User: The target is Cas2, a CRISPR-associated endoribonuclease from Verrucomicrobiae.
Target sequence: MLYLITYDVPSTKAGDRRRARLAKHLEGLALRVQFSVFEMEAPPERLPGILANLEPLLDAKEDSLRIYPLCGACAGRAIHLGRKALYEHGPLLWW
Starting nanobody, numbered sequentially from its first residue: QVQLQESGGGLVQAGGSLRLSCAASGRGFRIYAMGWFRQAPGKEREFVTAIDWFDGSTNYADSVKGRFTISRDNAKNTAYLQMNSLKPEDTAVYYCAGVVIDEDRGGELTLYWGQGTQVTVSS

Structure prediction before any mutation:
């Protein structure tokens, strides 16, 4: 199952640290496709564990993280405008 | 908006069995996955098991494989944890966790926690 993960963390000193830790954690689980957007492939039964590990990295009052499940056919129909995504054919193509 | 309620905890002798239940209630949601975590005194909360709500695929921690079985009843929005061959090290507060799709909010996945139920295994 493919998931789109996106998050929004305030641009404050504490928020910047949380955002950095969150991004580093997600880079171990998923492909970073934009600054705050990741694509993750995982079976649904692993998701409670994955989410339980993400939850402590967020400030419940300040931060937002959303996960959308994507069907395989839907993921293959993504529209790319502007700079072409670096993740299409390799691990960790983001610089 | 969604509430998870555990039941079935208690005191049991080593080698015995217990069955936990977790019922999800609320409005405008679909269960995506449910699972169980546990926390023993002085230890971090640990993953026990989870089930894919759609196809029933399961994931188990190594420490419980072969002894614990997760199942679901889609009609009742309820997950069950059958715990067999219980050991004193299984003593913990067991927490239900649900990953839920909120259909009124664009299909976002949200993690919900139950209140926990105590399981005590005496030697």
């Amino acid at each position: 199952m493919l998931y789109l993960i996106t998050y929004d963390v305030p641009s404050t000193k504490a928020g910047d640290r949380r955002r950095a830790r969150l991004a580093k954690h997600l880079e171990g689980l998923a492909l970073r496709v934009q600054f705050s957007v990741f694509e993750m492939e995982a079976p649904p039964e692993r998701l409670p564990g994955i989410l339980a590990n993400l939850e402590p990295l967020l400030d419940a009052k300040e931060d937002s993280l959303r996960i959308y499940p994507l069907c395989g056919a839907c993921a293959g129909r993504a529209i790319h405008l502007g700079r072409k995504a670096l993740y299409e054919h390799g691990p960790l193509l983001w610089w | 908006q969604v509430q998870l309620q555990e039941s079935g905890g208690g005191l049991v002798q080593a080698g015995g069995s217990l069955r936990l239940s977790c019922a999800a209630s609320g409005r405008g949601f679909r269960i995506y996955a449910m699972g169980w975590f546990r926390q023993a005194p002085g230890k971090e909360r640990e993953f026990v098991t989870a089930i894919d709500w759609f196809d029933g695929s399961t994931n188990y921690a190594d420490s419980v494989k072969g002894r614990f079985t997760i199942s679901r009843d889609n009609a009742k929005n309820t997950a069950y944890l059958q715990m067999n061959s219980l050991k004193p090290e299984d003593t913990a507060v067991y927490y239900c966790a649900g990953v839920v799709i909120d259909e009124d909010r664009g299909g976002e996945l949200t993690l919900y926690w139950g209140q926990g139920t105590q399981v005590t295994v005496s030697s």
Every effect on binding discussed here, like every structure, comes out of a prediction model; none was measured in a laboratory. The starting nanobody is the first incumbent. Its D52, in CDR2, packs against the target's P44 and lies close to E45, which carries the same negative charge. Is D to E at position 52 tolerated without loss of predicted affinity?

Reply: No, a large loss is predicted. The model no longer settles on a clear placement for the nanobody, so E52 has no contacts to read. A likely reason is that E keeps the unfavorable charge and adds length. The incumbent keeps D52.

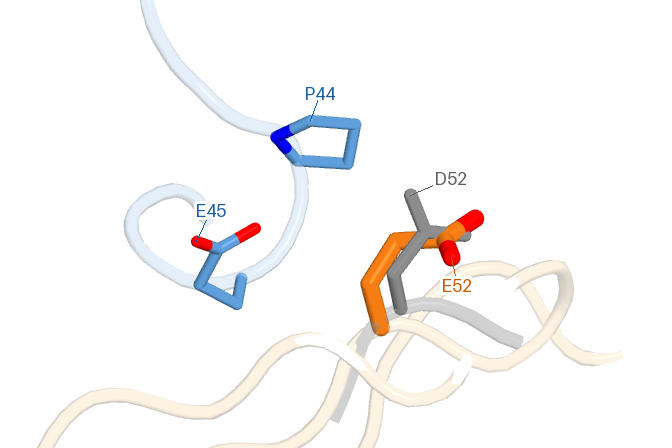
D to E at position 52 beside the target's P44 and E45, with the old side chain gray, the new one orange and the target's residues blue. These views use one predicted model apiece and draw its polar contacts as dashes; the text counts only contacts that most of the models share.

User: Now CDR1. Y32 hydrogen-bonds to the target's Y3 and packs on Y3, P44 and L47. Is the target expected to be bound less tightly after Y to S at position 32?

Reply: Yes, much less tightly, by prediction. The mutant's pose is too uncertain to assign contacts to S32. S is small and polar, so it probably cannot replace the broad packing of the Y ring. Y32 stays.

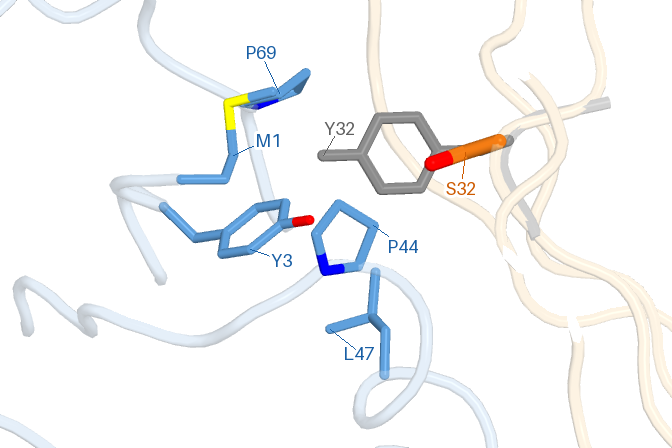
Y to S at position 32, shown with the target's M1, Y3, P44, L47 and P69.

User: In CDR3, L109 packs on the target's Y3 and P69, and its backbone hydrogen-bonds with the backbone of I67. L to V at position 109: keep or toss, by predicted binding?

Reply: Toss; predicted binding worsens greatly. Again the model gives no dependable position for the mutant. V is also nonpolar but shorter, so it may fill the space beside Y3 and P69 less well. The incumbent is unchanged.

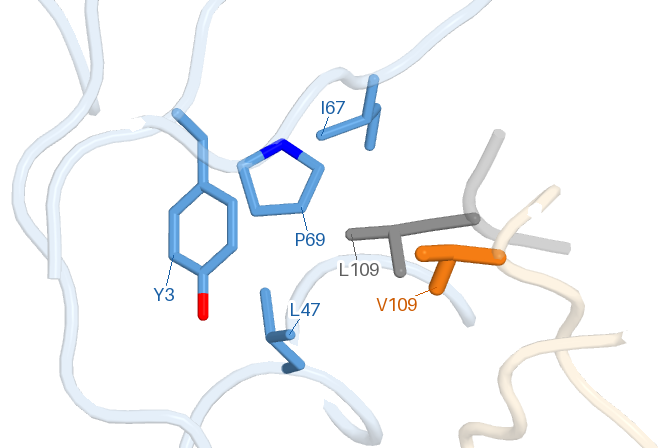
L to V at position 109, near the target's Y3, L47, I67 and P69.

User: N59, in CDR2, packs on the target's E45. Is N to H at position 59 tolerated without loss of predicted affinity?

Reply: No, some affinity is predicted to be lost. No trustworthy contacts emerge for H59. The ring is bulkier than N, and that extra size may fit poorly beside E45. N59 remains.

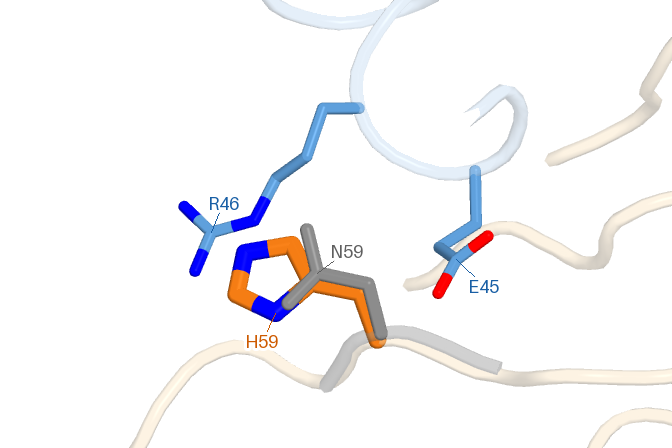
N to H at position 59, with the target's E45 and R46.

User: L111, in CDR3, packs on the target's L51. Should L to K at position 111 make the predicted binding less tight?

Reply: Yes, less tight. The modelled pose of this mutant is unreliable, so what K111 would touch is unknown. A charged side chain is probably a poor partner for nonpolar L51. The incumbent keeps L111.

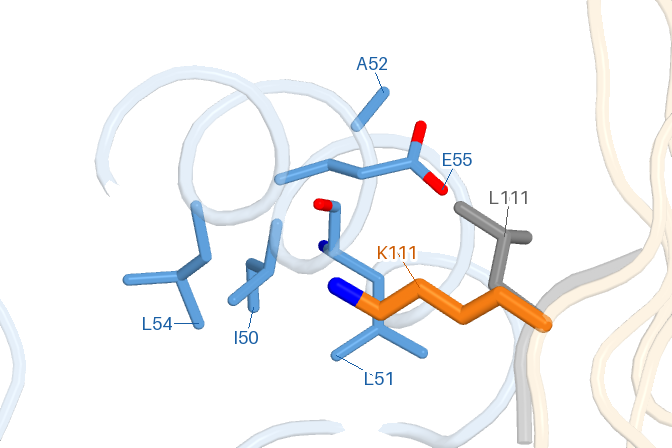
L to K at position 111, laid onto the earlier design's pose beside the target's I50, L51, A52, L54 and E55.

User: Back to L109, which packs on the target's Y3 and P69 and pairs backbone to backbone with I67. L to E at position 109: keep or toss, on predicted binding?

Reply: Toss; binding is predicted to worsen, though the drop is smaller than with V. The model cannot place this mutant with confidence either. E brings a negative charge to a largely nonpolar contact, a plausible cost. L109 stays.

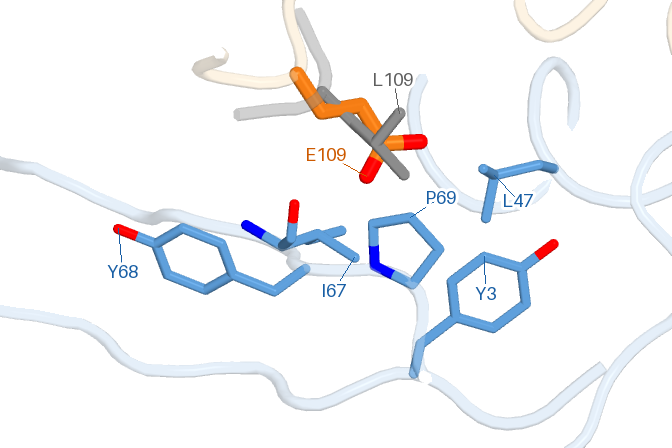
L to E at position 109, laid onto the earlier design's pose near the target's Y3, L47, I67, Y68 and P69.

User: At position 59, N still packs on the target's E45. Is N to Y tolerated there without loss of predicted affinity?

Reply: No, the predicted loss is large. The nanobody's placement becomes doubtful, leaving no contacts to credit to Y59. As with H, a bulky ring may be hard to fit here. The incumbent still carries N59.

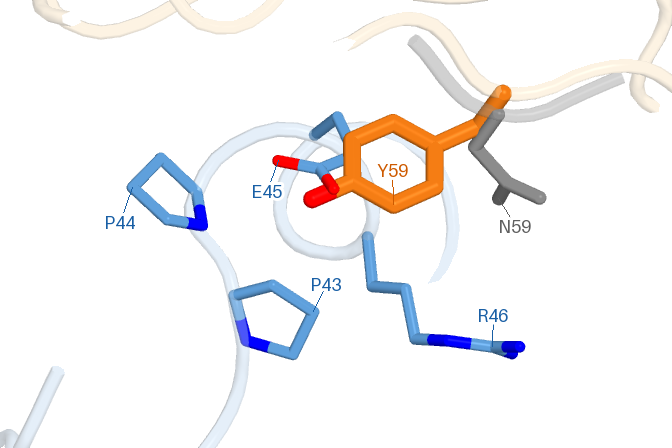
N to Y at position 59, laid onto the earlier design's pose with the target's P43, P44, E45 and R46.

User: A50, in CDR2, packs on the target's E45 and P48. Would A to K at position 50 be predicted to loosen binding?

Reply: Yes, binding is predicted to be looser. One might hope for K50 to pair with the negative charge of E45, but the model offers no firm pose in which to see it. The long side chain is probably too big for a place held by small A. A50 stays.

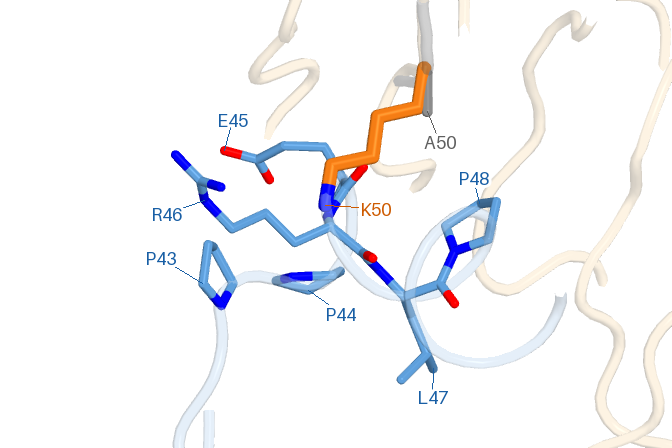
A to K at position 50, laid onto the earlier design's pose around the target's P43, P44, E45, R46, L47 and P48.

User: D52 is still in place, packing on the target's P44 with its charge close to that of E45. D to I at position 52 removes that charge: keep or toss, by predicted binding?

Reply: Toss; predicted binding worsens greatly. The mutant has no well-defined pose, so I52 cannot be given contacts. Losing the like charge does not rescue it, perhaps because I is bulkier than D. The incumbent is still the starting design.

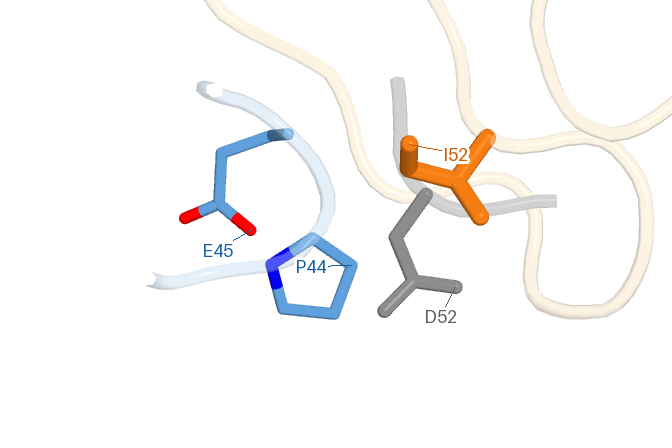
D to I at position 52, next to the target's P44 and E45.

User: Y32 again: it hydrogen-bonds to the target's Y3 and packs on Y3, P44 and L47. Is Y to M at position 32 tolerated without loss of predicted affinity?

Reply: Yes, and predicted affinity improves greatly. M32 packs on the target's M1 and Y3, giving up the hydrogen bond and the contacts with P44 and L47. Elsewhere, D52 gains packing on E45, I101 on P69 and L109 on L47. A large, nonpolar side chain plausibly suits M1 and Y3, though the contacts alone do not account for so big a gain. M32 is carried forward in the new incumbent.

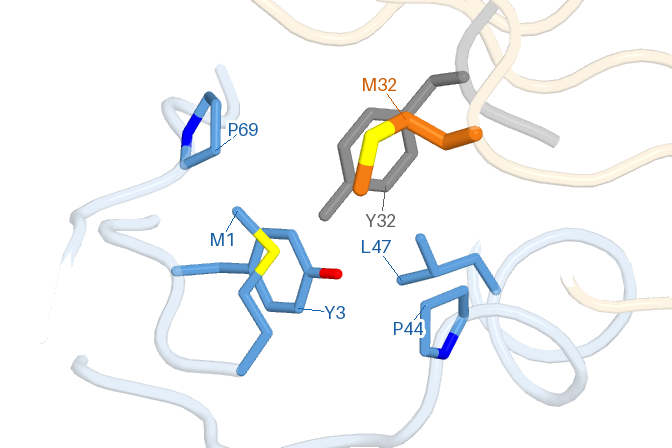
Y to M at position 32, with the target's M1, Y3, P44, L47 and P69.

User: In this incumbent, E108 in CDR3 forms a salt bridge with the target's R66 and packs on Y68. Is the target predicted to be bound less tightly after E to A at position 108?

Reply: No, more tightly. A108 still packs on Y68, but the salt bridge is gone. R105 of the nanobody now makes a hydrogen bond to R66 through its backbone, even though the two side chains carry like charges. That new bond may offset part of the loss; the contacts do not clearly explain a net gain. A108 joins M32 in the incumbent.

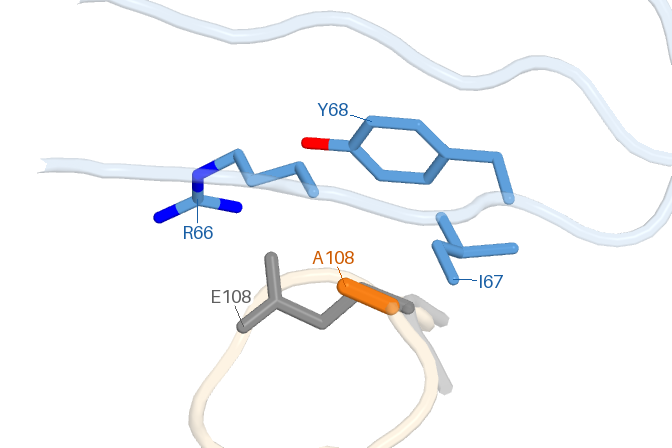
E to A at position 108, beside the target's R66, I67 and Y68.

User: D52 now packs on both P44 and E45 of the target, with its negative charge still close to E45. D to S at position 52: keep or toss, on predicted binding?

Reply: Keep; binding is predicted to improve. S52 packs on the same two residues without a charge of its own, which probably eases repulsion from E45. Some remains, since the nanobody's D55 now comes close to E45. The incumbent now carries M32, A108 and S52.

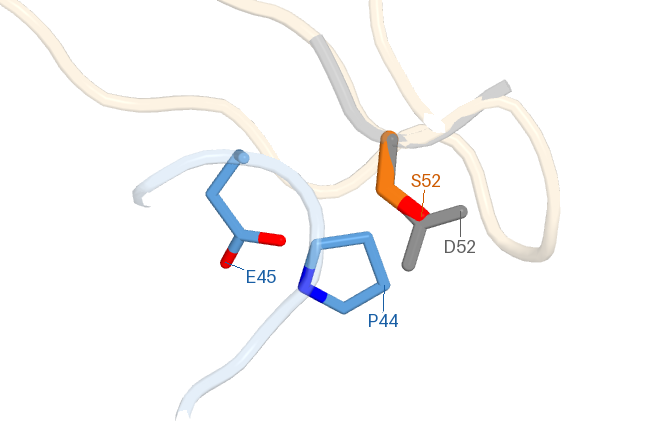
D to S at position 52, with the target's P44 and E45.

User: S52 packs on the target's P44 and E45. Is S to R at position 52, which puts a positive charge near E45, tolerated without loss of predicted affinity?

Reply: No, the predicted loss is large. The model does not arrive at a convincing pose, so no pairing between R52 and E45 can be claimed. R is far larger than S, and its bulk may outweigh any benefit from opposite charge. S52 stays.

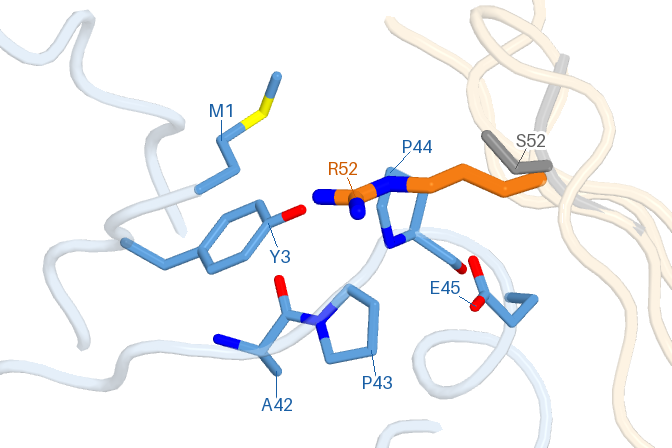
S to R at position 52, laid onto the earlier design's pose near the target's M1, Y3, A42, P43, P44 and E45.

User: What about going smaller? S52 packs on P44 and E45; would S to G at position 52 be expected to weaken binding?

Reply: No, predicted binding is about equally tight. G52 only grazes P44 and E45, so the S side chain's packing seems to contribute little. With no clear gain, the incumbent keeps S52.

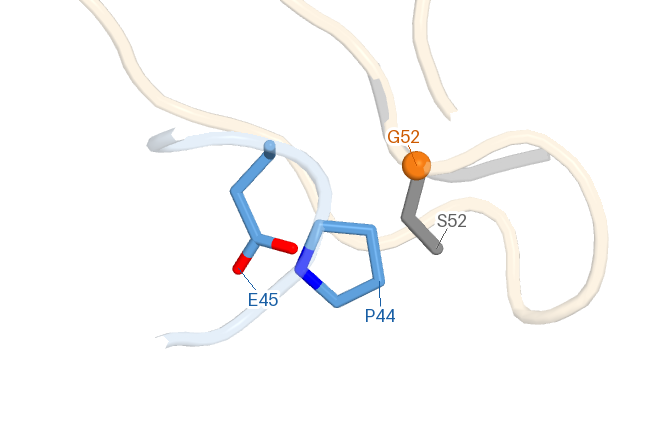
S to G at position 52, by the target's P44 and E45.

User: In the incumbent, L109 packs on the target's Y3, L47, I67 and P69, and keeps its backbone-to-backbone hydrogen bond with I67. L to F at position 109: keep or toss, by predicted binding?

Reply: Toss; a large worsening is predicted. F109 itself keeps every one of those contacts. Its neighbors do not: M32 loses its packing on Y3 and L47, and I101 loses P69. The larger aromatic ring may crowd them. L109 stays.

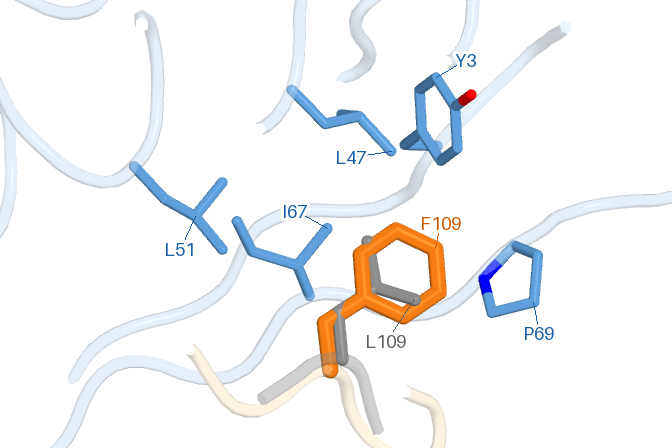
L to F at position 109, among the target's Y3, L47, L51, I67 and P69.

User: T58, in CDR2, makes only slight contact with the target's E45. Is T to H at position 58 tolerated without loss of predicted affinity?

Reply: Yes, tolerated, with predicted affinity about unchanged. H58 touches E45 just as lightly, while neighboring N59 loses its packing there. A position with so little contact probably has little influence. The incumbent keeps T58.

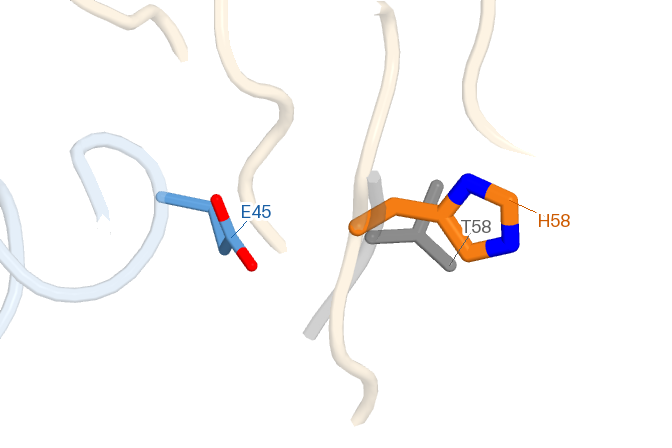
T to H at position 58, facing the target's E45.

User: N59 packs on E45 in the incumbent. Will the target be bound less tightly, by prediction, after N to T at position 59?

Reply: No, about equally tightly. T59 keeps the packing on E45. T is compact, like N, which may be why the exchange is neutral. N59 is retained.

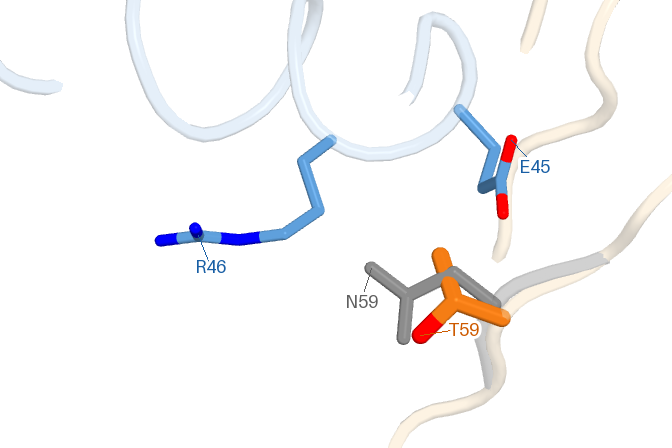
N to T at position 59, with the target's E45 and R46.

User: Once more at position 52, where S packs on the target's P44 and E45. S to T: keep or toss, on predicted binding?

Reply: Toss; binding is predicted to worsen. Yet T52 packs on P44 and hydrogen-bonds to both the backbone and the side chain of E45, M32 gains packing on P44, and D55 no longer sits close to E45. These contacts do not explain the loss; T's slightly greater bulk is one possible cause. The incumbent keeps S52.

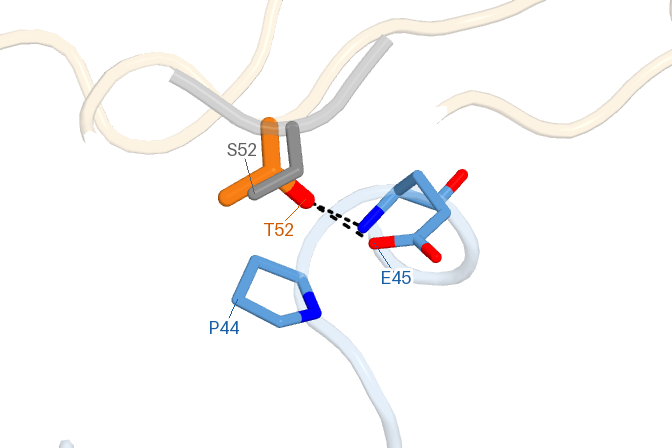
S to T at position 52, beside the target's P44 and E45.

User: Which design is best overall, and what does this target want from a binder?

Reply: The best is the incumbent with M32, S52 and A108, predicted to bind far better than the starting design.
Final sequence: QVQLQESGGGLVQAGGSLRLSCAASGRGFRIMAMGWFRQAPGKEREFVTAISWFDGSTNYADSVKGRFTISRDNAKNTAYLQMNSLKPEDTAVYYCAGVVIDEDRGGALTLYWGQGTQVTVSS

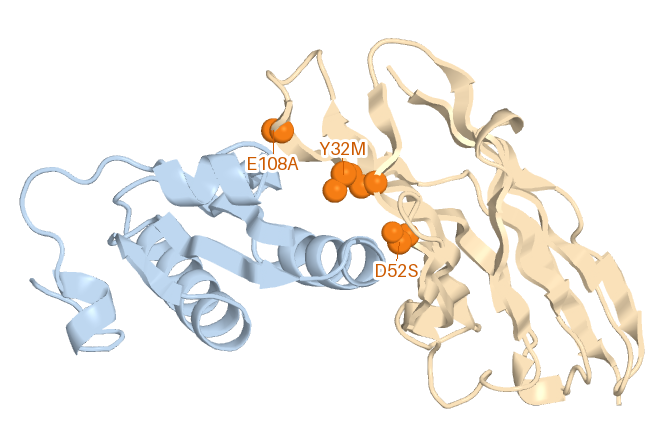
The whole final complex, with the target pale blue, the nanobody pale orange and the side chains that differ from the start as orange spheres.

The predictions favor a mostly nonpolar surface with compact residues near E45. At position 32, they favor large, nonpolar M against the target's M1, Y3 and L47; Y is weaker and small, polar S much worse. At position 109, L is the best residue tried: V, E and F all lose, so both side-chain size and polarity seem to matter. L111 belongs against L51, A52 and E55, where K is unfavorable.

Around P44 and E45, small residues do best. Position 52 accepts S or G, while E, I and R are strongly disfavored and T is moderately so. Position 50 favors A over K. Position 59 accepts N or T, but H and Y did poorly, though only in the starting design. Simply adding positive charge near E45 is therefore not a dependable strategy. T58 matters little.

At position 108, A is favored over E despite the lost salt bridge with R66, so a visible charge pair is no guarantee of better predicted binding. A33, F37, V99, I101 and W113 also contact the target, but no mutation tested them, so their preferences remain open.